The starting design was a nanobody (VHH) directed at a DUF86 domain-containing protein from Bacillota. All structures and outcomes here were computed rather than measured, with changes in binding judged by how a structure prediction model rated each variant's interface.

Target sequence: MVNKDVLRKKVQYIEANLEKLAYLKQLSSQEFIEDFRNIETAKHLLQVSIEAMLDISNHIIARNRWGTPDKSADSIRLLREKGYFSEAEEELFTKMIKFRNRVVDLYHDINEKEVYKILQENLQDFSRFLKSIAKNNFSNPQK

Starting nanobody: QVQLQESGGGLVQPGGSLRLSCAASGTIVKLAAMGWYRQAPGKERELVASILTPRLTFYAESVEGRFTISRDNVKNTLYLQMNSLKPEDTAMYYCRDEIKDSWGQGTQVTVSS

Folding the sequences together gives this model.
């Protein structure tokens, strides 16, 4: 049904990005802001990691024929309806998608303090997503 | 191509420990997603633990904190460390390649007082 090796590779990609983001998390706020490379790297890694989450979501939906999502948030809602996420988790992942859209659409409006706050408070949201993917797609004894 | 062989089962007293091994044979050096499952007599097979990446593992609620899944990519071997064993852990334990949906033959674990 789903291509498990494609999913595993995308999960590994997100995990590799999270390791790099965790490295940036260790910097003080002052250290983070002093070097534009920290800010640009954090924005990029957050963006591509959220894009990989969407790629995973769309792959699962397409391979199970659960619908045709028109927008990125539709994919998260469909997975919540199929039991992947709670409503609270759907809200968290929807906020991540909105952040990614801001990075793409409003590149210069993303403020360094907001990025630093995301590094300090929200990296575990990626881990929540990945655990649900693992539980629902790799750990099914019925298959 | 890949064949899975479990070992390390046996009879153990409650509170004891066992380490199960699952040897993978073939030319594939890095195992993809792997899992341990168990089936008690008269019950359906259930997930015990799975490992998707070295950092992403999942455990059944009944074994969390007591069992640890790991793997050694040099030896192509999947492990399940089982501590604080209980009679309800008695089952045939199977390893599984989650990508290819391939199963091992199983190893019996019996926990009796």
């Amino acid at each position: 049904m789903v291509n498990k090796d494609v999913l595993r590779k995308k999960v590994q990609y997100i995990e590799a990005n999270l390791e790099k983001l965790a490295y940036l998390k260790q910097l003080s706020s002052q250290e983070f802001i002093e070097d534009f490379r920290n800010i640009e790297t954090a924005k990029h890694l957050l963006q591509v990691s959220i894009e990989a989450m969407l790629d995973i979501s769309n792959h699962i939906i397409a391979r199970n024929r659960w619908g045709t999502p028109d927008k990125s948030a539709d994919s998260i809602r469909l997975l919540r309806e199929k039991g992947y996420f709670s409503e609270a988790e759907e809200e968290l992942f929807t906020k991540m998608i909105k952040f990614r859209n801001r990075v793409v659409d409003l590149y210069h409006d993303i403020n360094e303090k907001e990025v630093y706050k995301i590094l300090q408070e929200n990296l575990q949201d990626f881990s929540r997503f990945l655990k649900s993917i693992a539980k629902n797609n790799f750990s099914n004894p019925q298959k | 191509q890949v064949q899975l062989q479990e070992s390390g089962g046996g009879l153990v007293q409650p509170g004891g420990s066992l380490r199960l091994s699952c040897a993978a044979s073939g030319t594939i050096v890095k195992l993809a997603a792997m899992g341990w499952y168990r089936q008690a007599p008269g019950k359906e097979r259930e997930l015990v633990a799975s490992i998707l990446t070295p950092r992403l593992t999942f455990y059944a609620e009944s074994v969390e904190g007591r069992f640890t899944i790991s793997r050694d990519n040099v030896k192509n071997t999947l492990y399940l460390q089982m501590n604080s064993l209980k009679p309800e852990d008695t089952a045939m334990y199977y390893c599984r390649d989650e990508i290819k949906d391939s199963w091992g033959q199983g190893t019996q674990v019996t926990v009796s007082s």

Residues are numbered sequentially along each chain, not by an antibody scheme. The nanobody lay across helices near both ends of the target chain and against its C-terminal tail. In CDR1, A32 touched target R8 and A33 met target F138. In CDR2, T53 hydrogen-bonded to target E15 and R55 formed a salt bridge with target E19, while L52, L56 and F58 covered the target surface running from L130 to F138. CDR3 reached target K4 and D5 as well as the tail, where framework residues Y37 and L47 rested against target P141 and S139, respectively.

Each trial was built on, and compared with, the best design up to that point, called the template.

## Trial 1: L52->T and E98->K

Combining L52->T in CDR2 with E98->K in CDR3 was predicted to destabilize the complex severely. In the template, L52 had rested against target A134 and F138, while E98 had touched F138 and made a backbone hydrogen bond to target K4. The variant could not be placed reliably, so its contacts were unknown. Threonine offers less nonpolar surface than leucine, and lysine could bring a positive charge near target K4. Either might have been responsible, and the starting design remained the template.

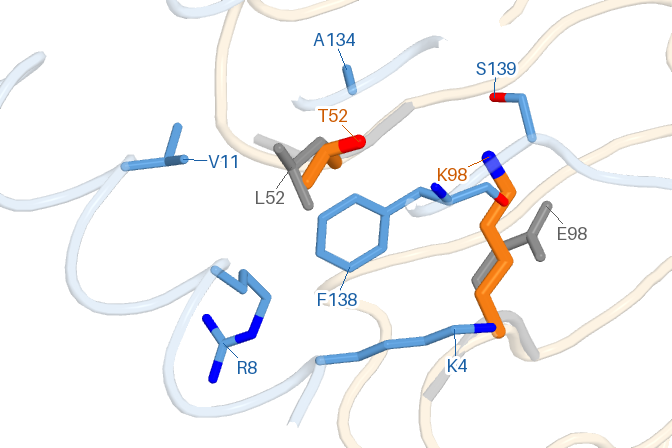
L52->T and E98->K, laid onto the earlier pose near target K4, R8, A134 and F138, with old side chains in gray, new ones in orange and target residues in blue. Only one of the repeated predictions is pictured each time, with dashes for its possible hydrogen bonds; only those that persist from model to model count as bonds in the text.

## Trial 2: L31->K

With L31->K in CDR1, predicted binding was essentially unchanged. L31 had made no consistent target contact, whereas K31 formed a backbone hydrogen bond to target R8. Binder I99 gained contact with target R8 and F138, but A32 and A33 lost their hold on those residues, and the salt bridge from binder D101 to target K4 disappeared. The gains and losses may have cancelled, and the replacement was not kept.

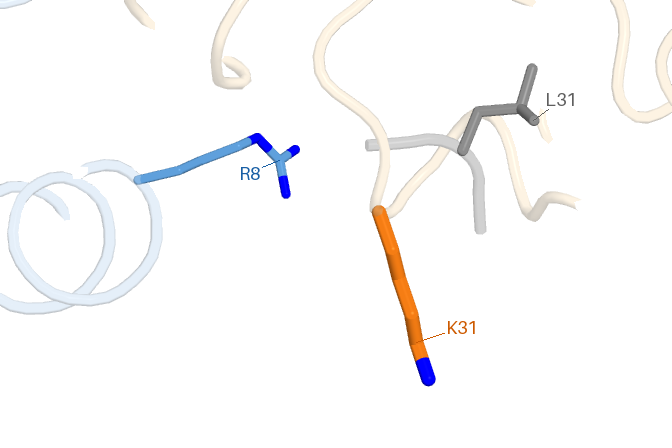
L31->K beside target R8, with the old binder laid onto the new pose.

## Trial 3: K30->E

The CDR1 replacement K30->E came out level with the template in the prediction. K30 had no stable partner on the target, and E30 only grazed target R8. Although glutamate can pair with arginine, no salt bridge formed, suggesting that this side chain was too peripheral for its charge to matter. The template was retained.

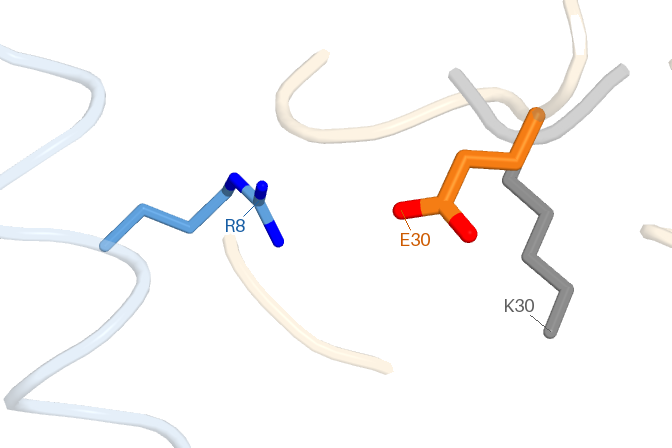
K30->E near target R8.

## Trial 4: E98->Q

Replacing E98->Q in CDR3 was predicted to stabilize the complex. Glutamine kept both the backbone hydrogen bond to target K4 and the contact with target F138. Nearby, binder Y37 gained a hydrogen bond to the backbone of target S139, and binder I99 traded target D5 for F138. Binder T53 lost touch with target Q12, and binder D101 lost its salt bridge to K4.

Since the direct contacts at position 98 were unchanged, they did not explain the gain. A neutral amide may sit more comfortably than a carboxylate beside the nonpolar ring of F138. This variant became the template.

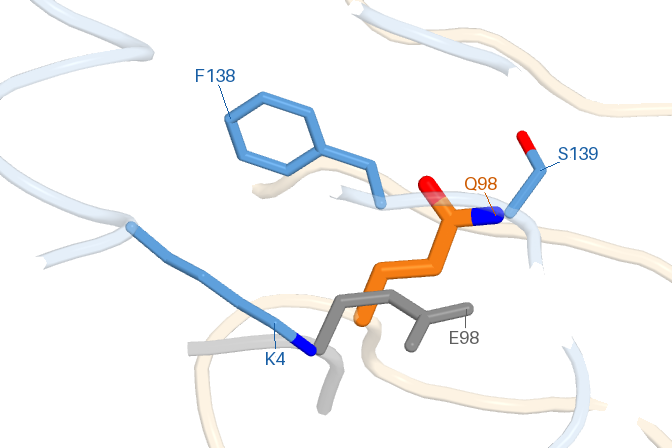
E98->Q with target K4, F138 and S139.

## Trial 5: F58->Y

F58->Y in CDR2 left predicted binding about where it was. In the current template F58 touched target A134, whereas Y58 lay against target K131 and K135. Binder Q98 also gained a hydrogen bond to the backbone of target F138. The added hydroxyl found no hydrogen-bonding partner on the target, and the ring appeared simply to exchange one contact surface for another. The replacement was not adopted.

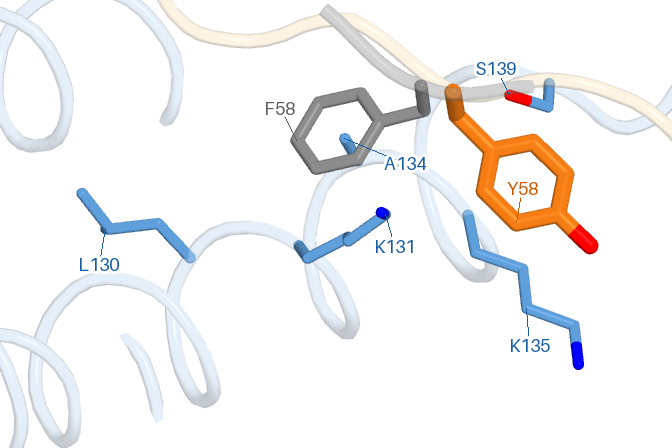
F58->Y among target K131, A134 and K135.

## Trial 6: L56->Y

Predicted binding was weaker with L56->Y in CDR2. The leucine had nestled against target L130 and K131, but the model found no dependable arrangement for the tyrosine variant. A longer, rigid ring with a polar tip may fit this patch of helix poorly, although no contacts were available to confirm that. L56 was kept.

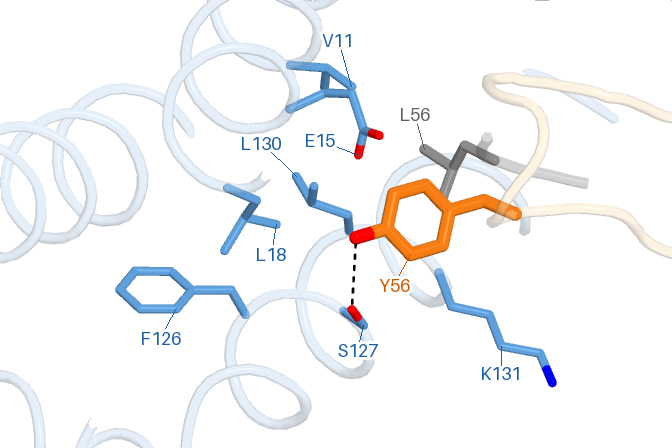
L56->Y near target V11, E15, L130 and K131.

## Trial 7: R55->K and R96->K

The pairing of R55->K in CDR2 and R96->K in CDR3 came out behind in the prediction. R55 had only brushed target E15 and E19 in this template, and K55 formed a salt bridge with E19. K96, however, lost the hydrogen bonds that R96 had made to the backbone of target F138 and N140, while staying near the like charge of target K4. Binder Y37 and S50 also lost their hydrogen bonds to target S139, though Q98 gained one to the F138 backbone and I99 regained target D5.

Arginine's broad guanidinium group can bridge backbone carbonyls more readily than lysine's amine, so a looser grip on the tail was a plausible cause. The replacements were not separated, and neither was carried forward.

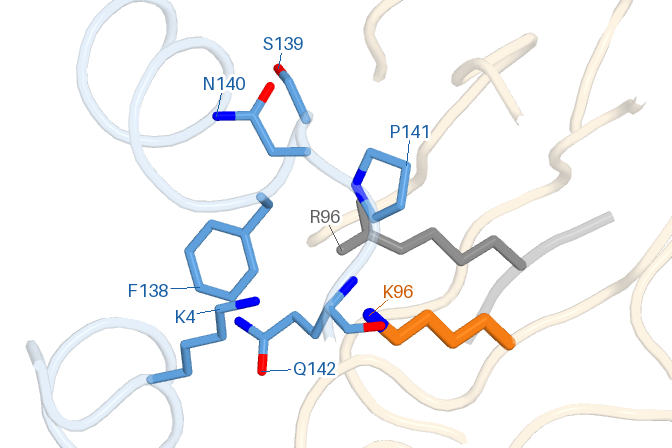
R96->K with target K4 and tail residues F138 to Q142.

## Trial 8: F58->L

For F58->L in CDR2, predicted binding was much stronger. Where phenylalanine had touched only target A134, leucine fitted against K131, A134 and K135 together. Its binder neighbors L52 and L56 also closed onto A134, and T53 regained target Q12.

Alanine leaves a shallow hollow on a helix, here bordered by the nonpolar stems of lysines. The smaller, branched leucine probably filled it better than an aromatic ring and let the rest of CDR2 settle. The design carrying L58 and Q98 became the template.

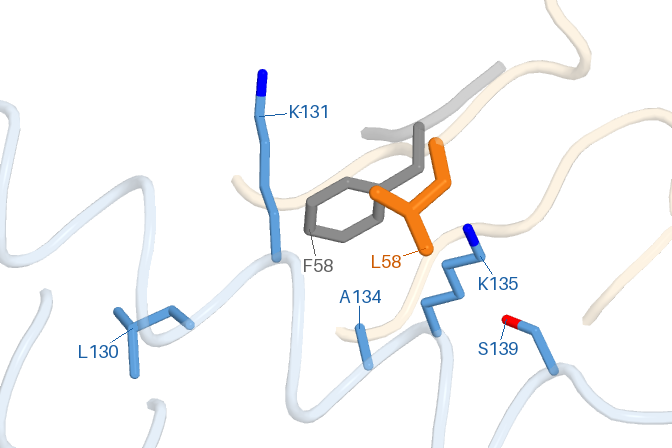
F58->L against target K131, A134 and K135.

## Trial 9: L56->Y and R96->K

Together, L56->Y in CDR2 and R96->K in CDR3 fell far behind in the prediction. Y56 kept the leucine's contacts with target L130, K131 and A134, reached E15, and hydrogen-bonded to the backbone of L130 and K131, but binder L58 lost K131. R96 had rested against target P141 and hydrogen-bonded to the backbone of F138, N140 and K143. K96 bonded only to the backbone of P141 and K143, and remained near target K4.

The tyrosine may have crowded L58 while the lysine released part of the tail. Each replacement had appeared in an earlier unfavorable variant, but their shares here could not be assigned. The template stood.

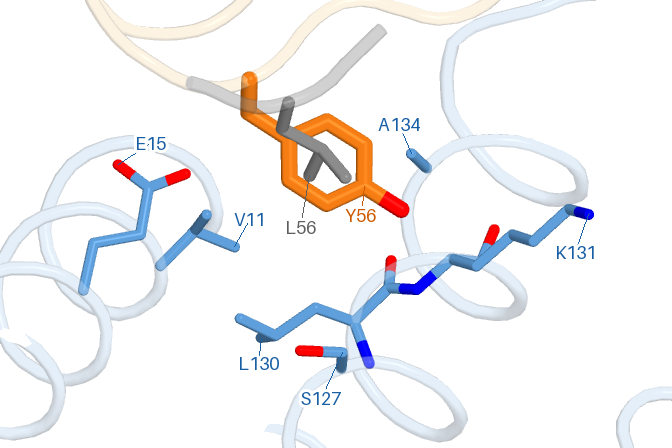
L56->Y among target E15, L130, K131 and A134.

## Trial 10: L31->K and A32->S

The adjacent CDR1 replacements L31->K and A32->S were predicted to stabilize the complex substantially. Previously L31 had lacked a lasting contact and A32 had merely leaned against target R8. Now the backbones of K31, S32 and the unchanged K30 all hydrogen-bonded to R8, while binder Y37 lost a nonpolar contact with target S139.

Because these bonds used the binder's main chain, the more polar pair probably favored a loop shape that cupped the arginine. L31->K alone had been neutral on an earlier template and A32->S was never tried alone, so the gain could be credited only to the pair. Both entered the template.

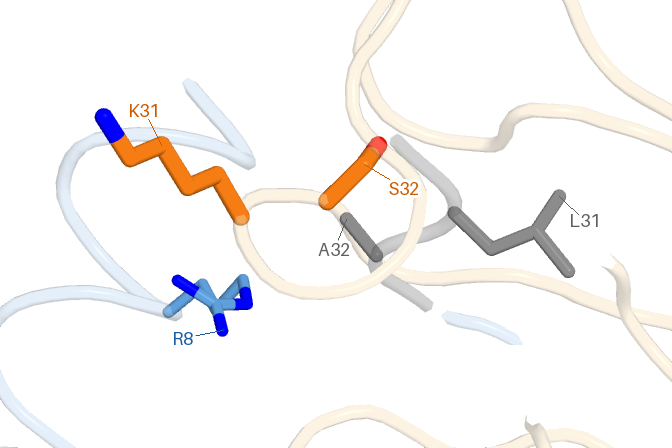
L31->K and A32->S around target R8.

## Trial 11: L52->V

L52->V in CDR2 made no appreciable difference to predicted binding. Valine preserved the leucine's backbone hydrogen bond to target R8 and its contact with F138, but no longer reached A134. Binder L56 lost target K131, while binder Y37, T53 and L58 picked up target S139, V11 and F138, respectively. These adjustments may have compensated for the shorter side chain. L52 was retained.

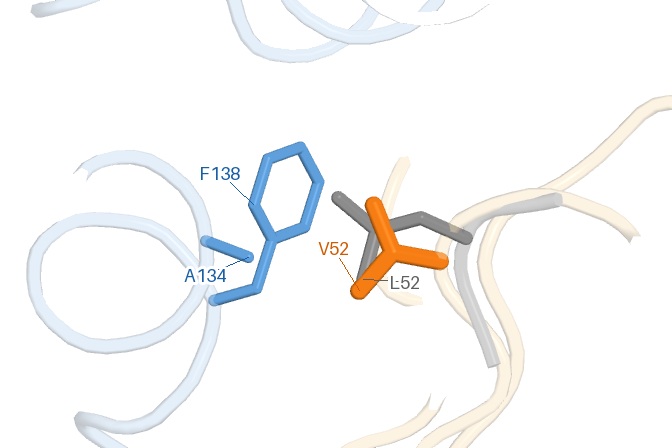
L52->V beside target A134 and F138.

## Trial 12: L52->I

The prediction placed L52->I about even with the template. Isoleucine reproduced the backbone hydrogen bond to target R8 and the contacts with A134 and F138, and also lay against R8. Binder T53 and L58 again reached target V11 and F138. Together with the valine result, this suggested that the site accepted branched hydrophobic residues with little regard to exact shape. The template did not change.

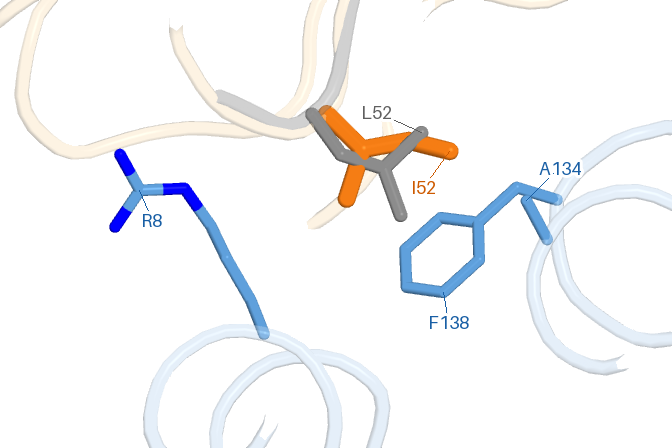
L52->I with target R8, A134 and F138.

## Trial 13: S50->G

S50->G in CDR2 was predicted to destabilize the complex. Serine had made only glancing contact with target F138, and glycine made none that persisted. The hydrogen bond from binder Y37 shifted from the backbone of target S139 to that of F138, T53 gained target V11, and Q98 gained a hydrogen bond to target K4. These changes did not readily account for the loss. Glycine may have loosened the strand supporting CDR2 or left a gap beside the tail, and S50 was kept.

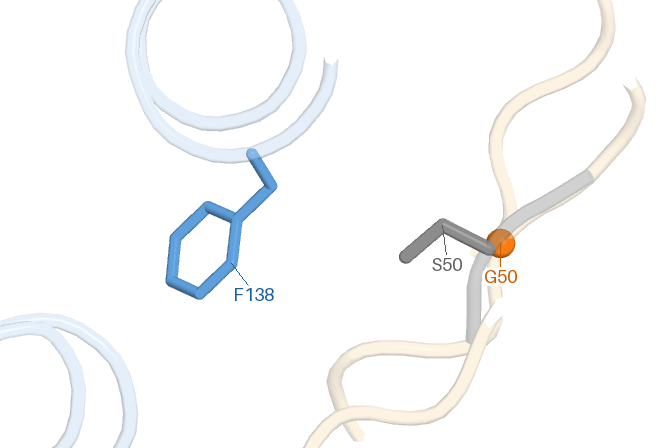
S50->G near target F138.

## Trial 14: L56->F

With L56->F in CDR2, the variant came out behind in the prediction. Phenylalanine kept target L130 and A134, reached V11 and E15, and made a backbone hydrogen bond to E15, but gave up K131. Binder T57 lost its backbone hydrogen bond to K131, L58 lost contact with the same residue, and L52 left A134. Binder Y37 gained a hydrogen bond to the backbone of target F138.

The ring appeared to pry CDR2 away from the helix. Since tyrosine had also been unfavorable here, aromatic bulk was a likelier problem than the hydroxyl. The replacement was discarded.

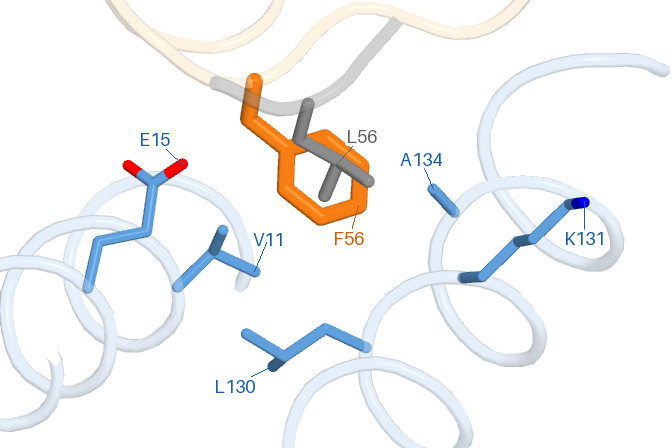
L56->F among target V11, E15, L130, K131 and A134.

## Trial 15: L58->W

Predicted binding was far weaker after L58->W in CDR2. Like leucine, tryptophan contacted target K131, A134 and K135, and it added a hydrogen bond to S139. Binder Y37 and S50 also engaged S139, and L52 reached target V11. Farther away, however, binder K30 and S32 lost their backbone hydrogen bonds to target R8, and framework R45 lost target P141. The large indole may have tilted the nanobody, gaining local contacts at the expense of distant ones. L58 stayed in place.

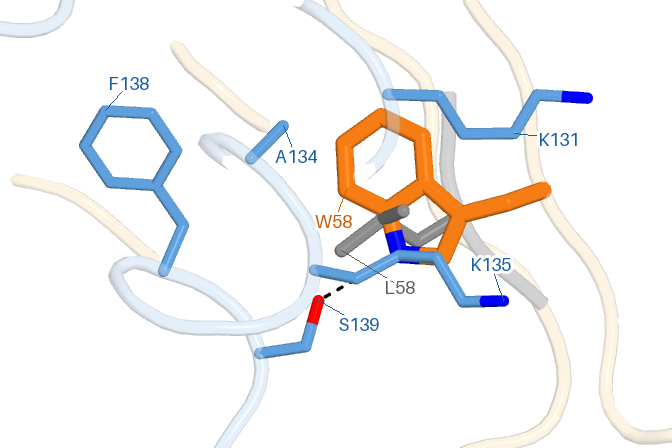
L58->W with target K131, A134, K135, F138 and S139.

## The final design

The best design overall was that of trial 10, which carried L31->K, A32->S, F58->L and E98->Q. It came out far ahead of the starting design in the prediction, and its interface was modelled with confidence.

Final nanobody: QVQLQESGGGLVQPGGSLRLSCAASGTIVKKSAMGWYRQAPGKERELVASILTPRLTLYAESVEGRFTISRDNVKNTLYLQMNSLKPEDTAMYYCRDQIKDSWGQGTQVTVSS

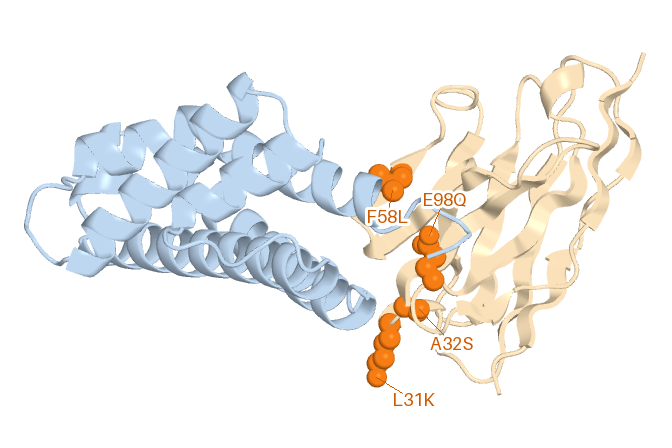
The final complex, with the target in pale blue, the binder in pale orange and side chains that differ from the start as orange spheres.

## What the target wants from a binder

On the target helix bearing L130, K131, A134 and K135, the predictions favored compact aliphatic side chains. Leucine did best at binder positions 56 and 58, while position 52, beside target F138, accepted leucine, isoleucine or valine. At target R8, they favored a CDR1 that presented its backbone for hydrogen bonding, obtained with K31 and S32 together.

Along the target's tail, the favored binder had a neutral glutamine at 98 against F138, serine at 50, and framework Y37, R45, L47 and W103 around S139 and P141. R96 bonded to the tail's backbone and appeared worth keeping despite its nearness to target K4, although lysine there was tested only in combinations. Binder T53 and R55 supplied polar partners for target E15 and E19.

The predictions argued against aromatic rings at binder positions 56 and 58, especially tryptophan at 58, against glycine at 50, and against combining threonine at 52 with lysine at 98. Added local contacts were not enough when they came with a weaker modelled hold on target R8, K131 or the tail.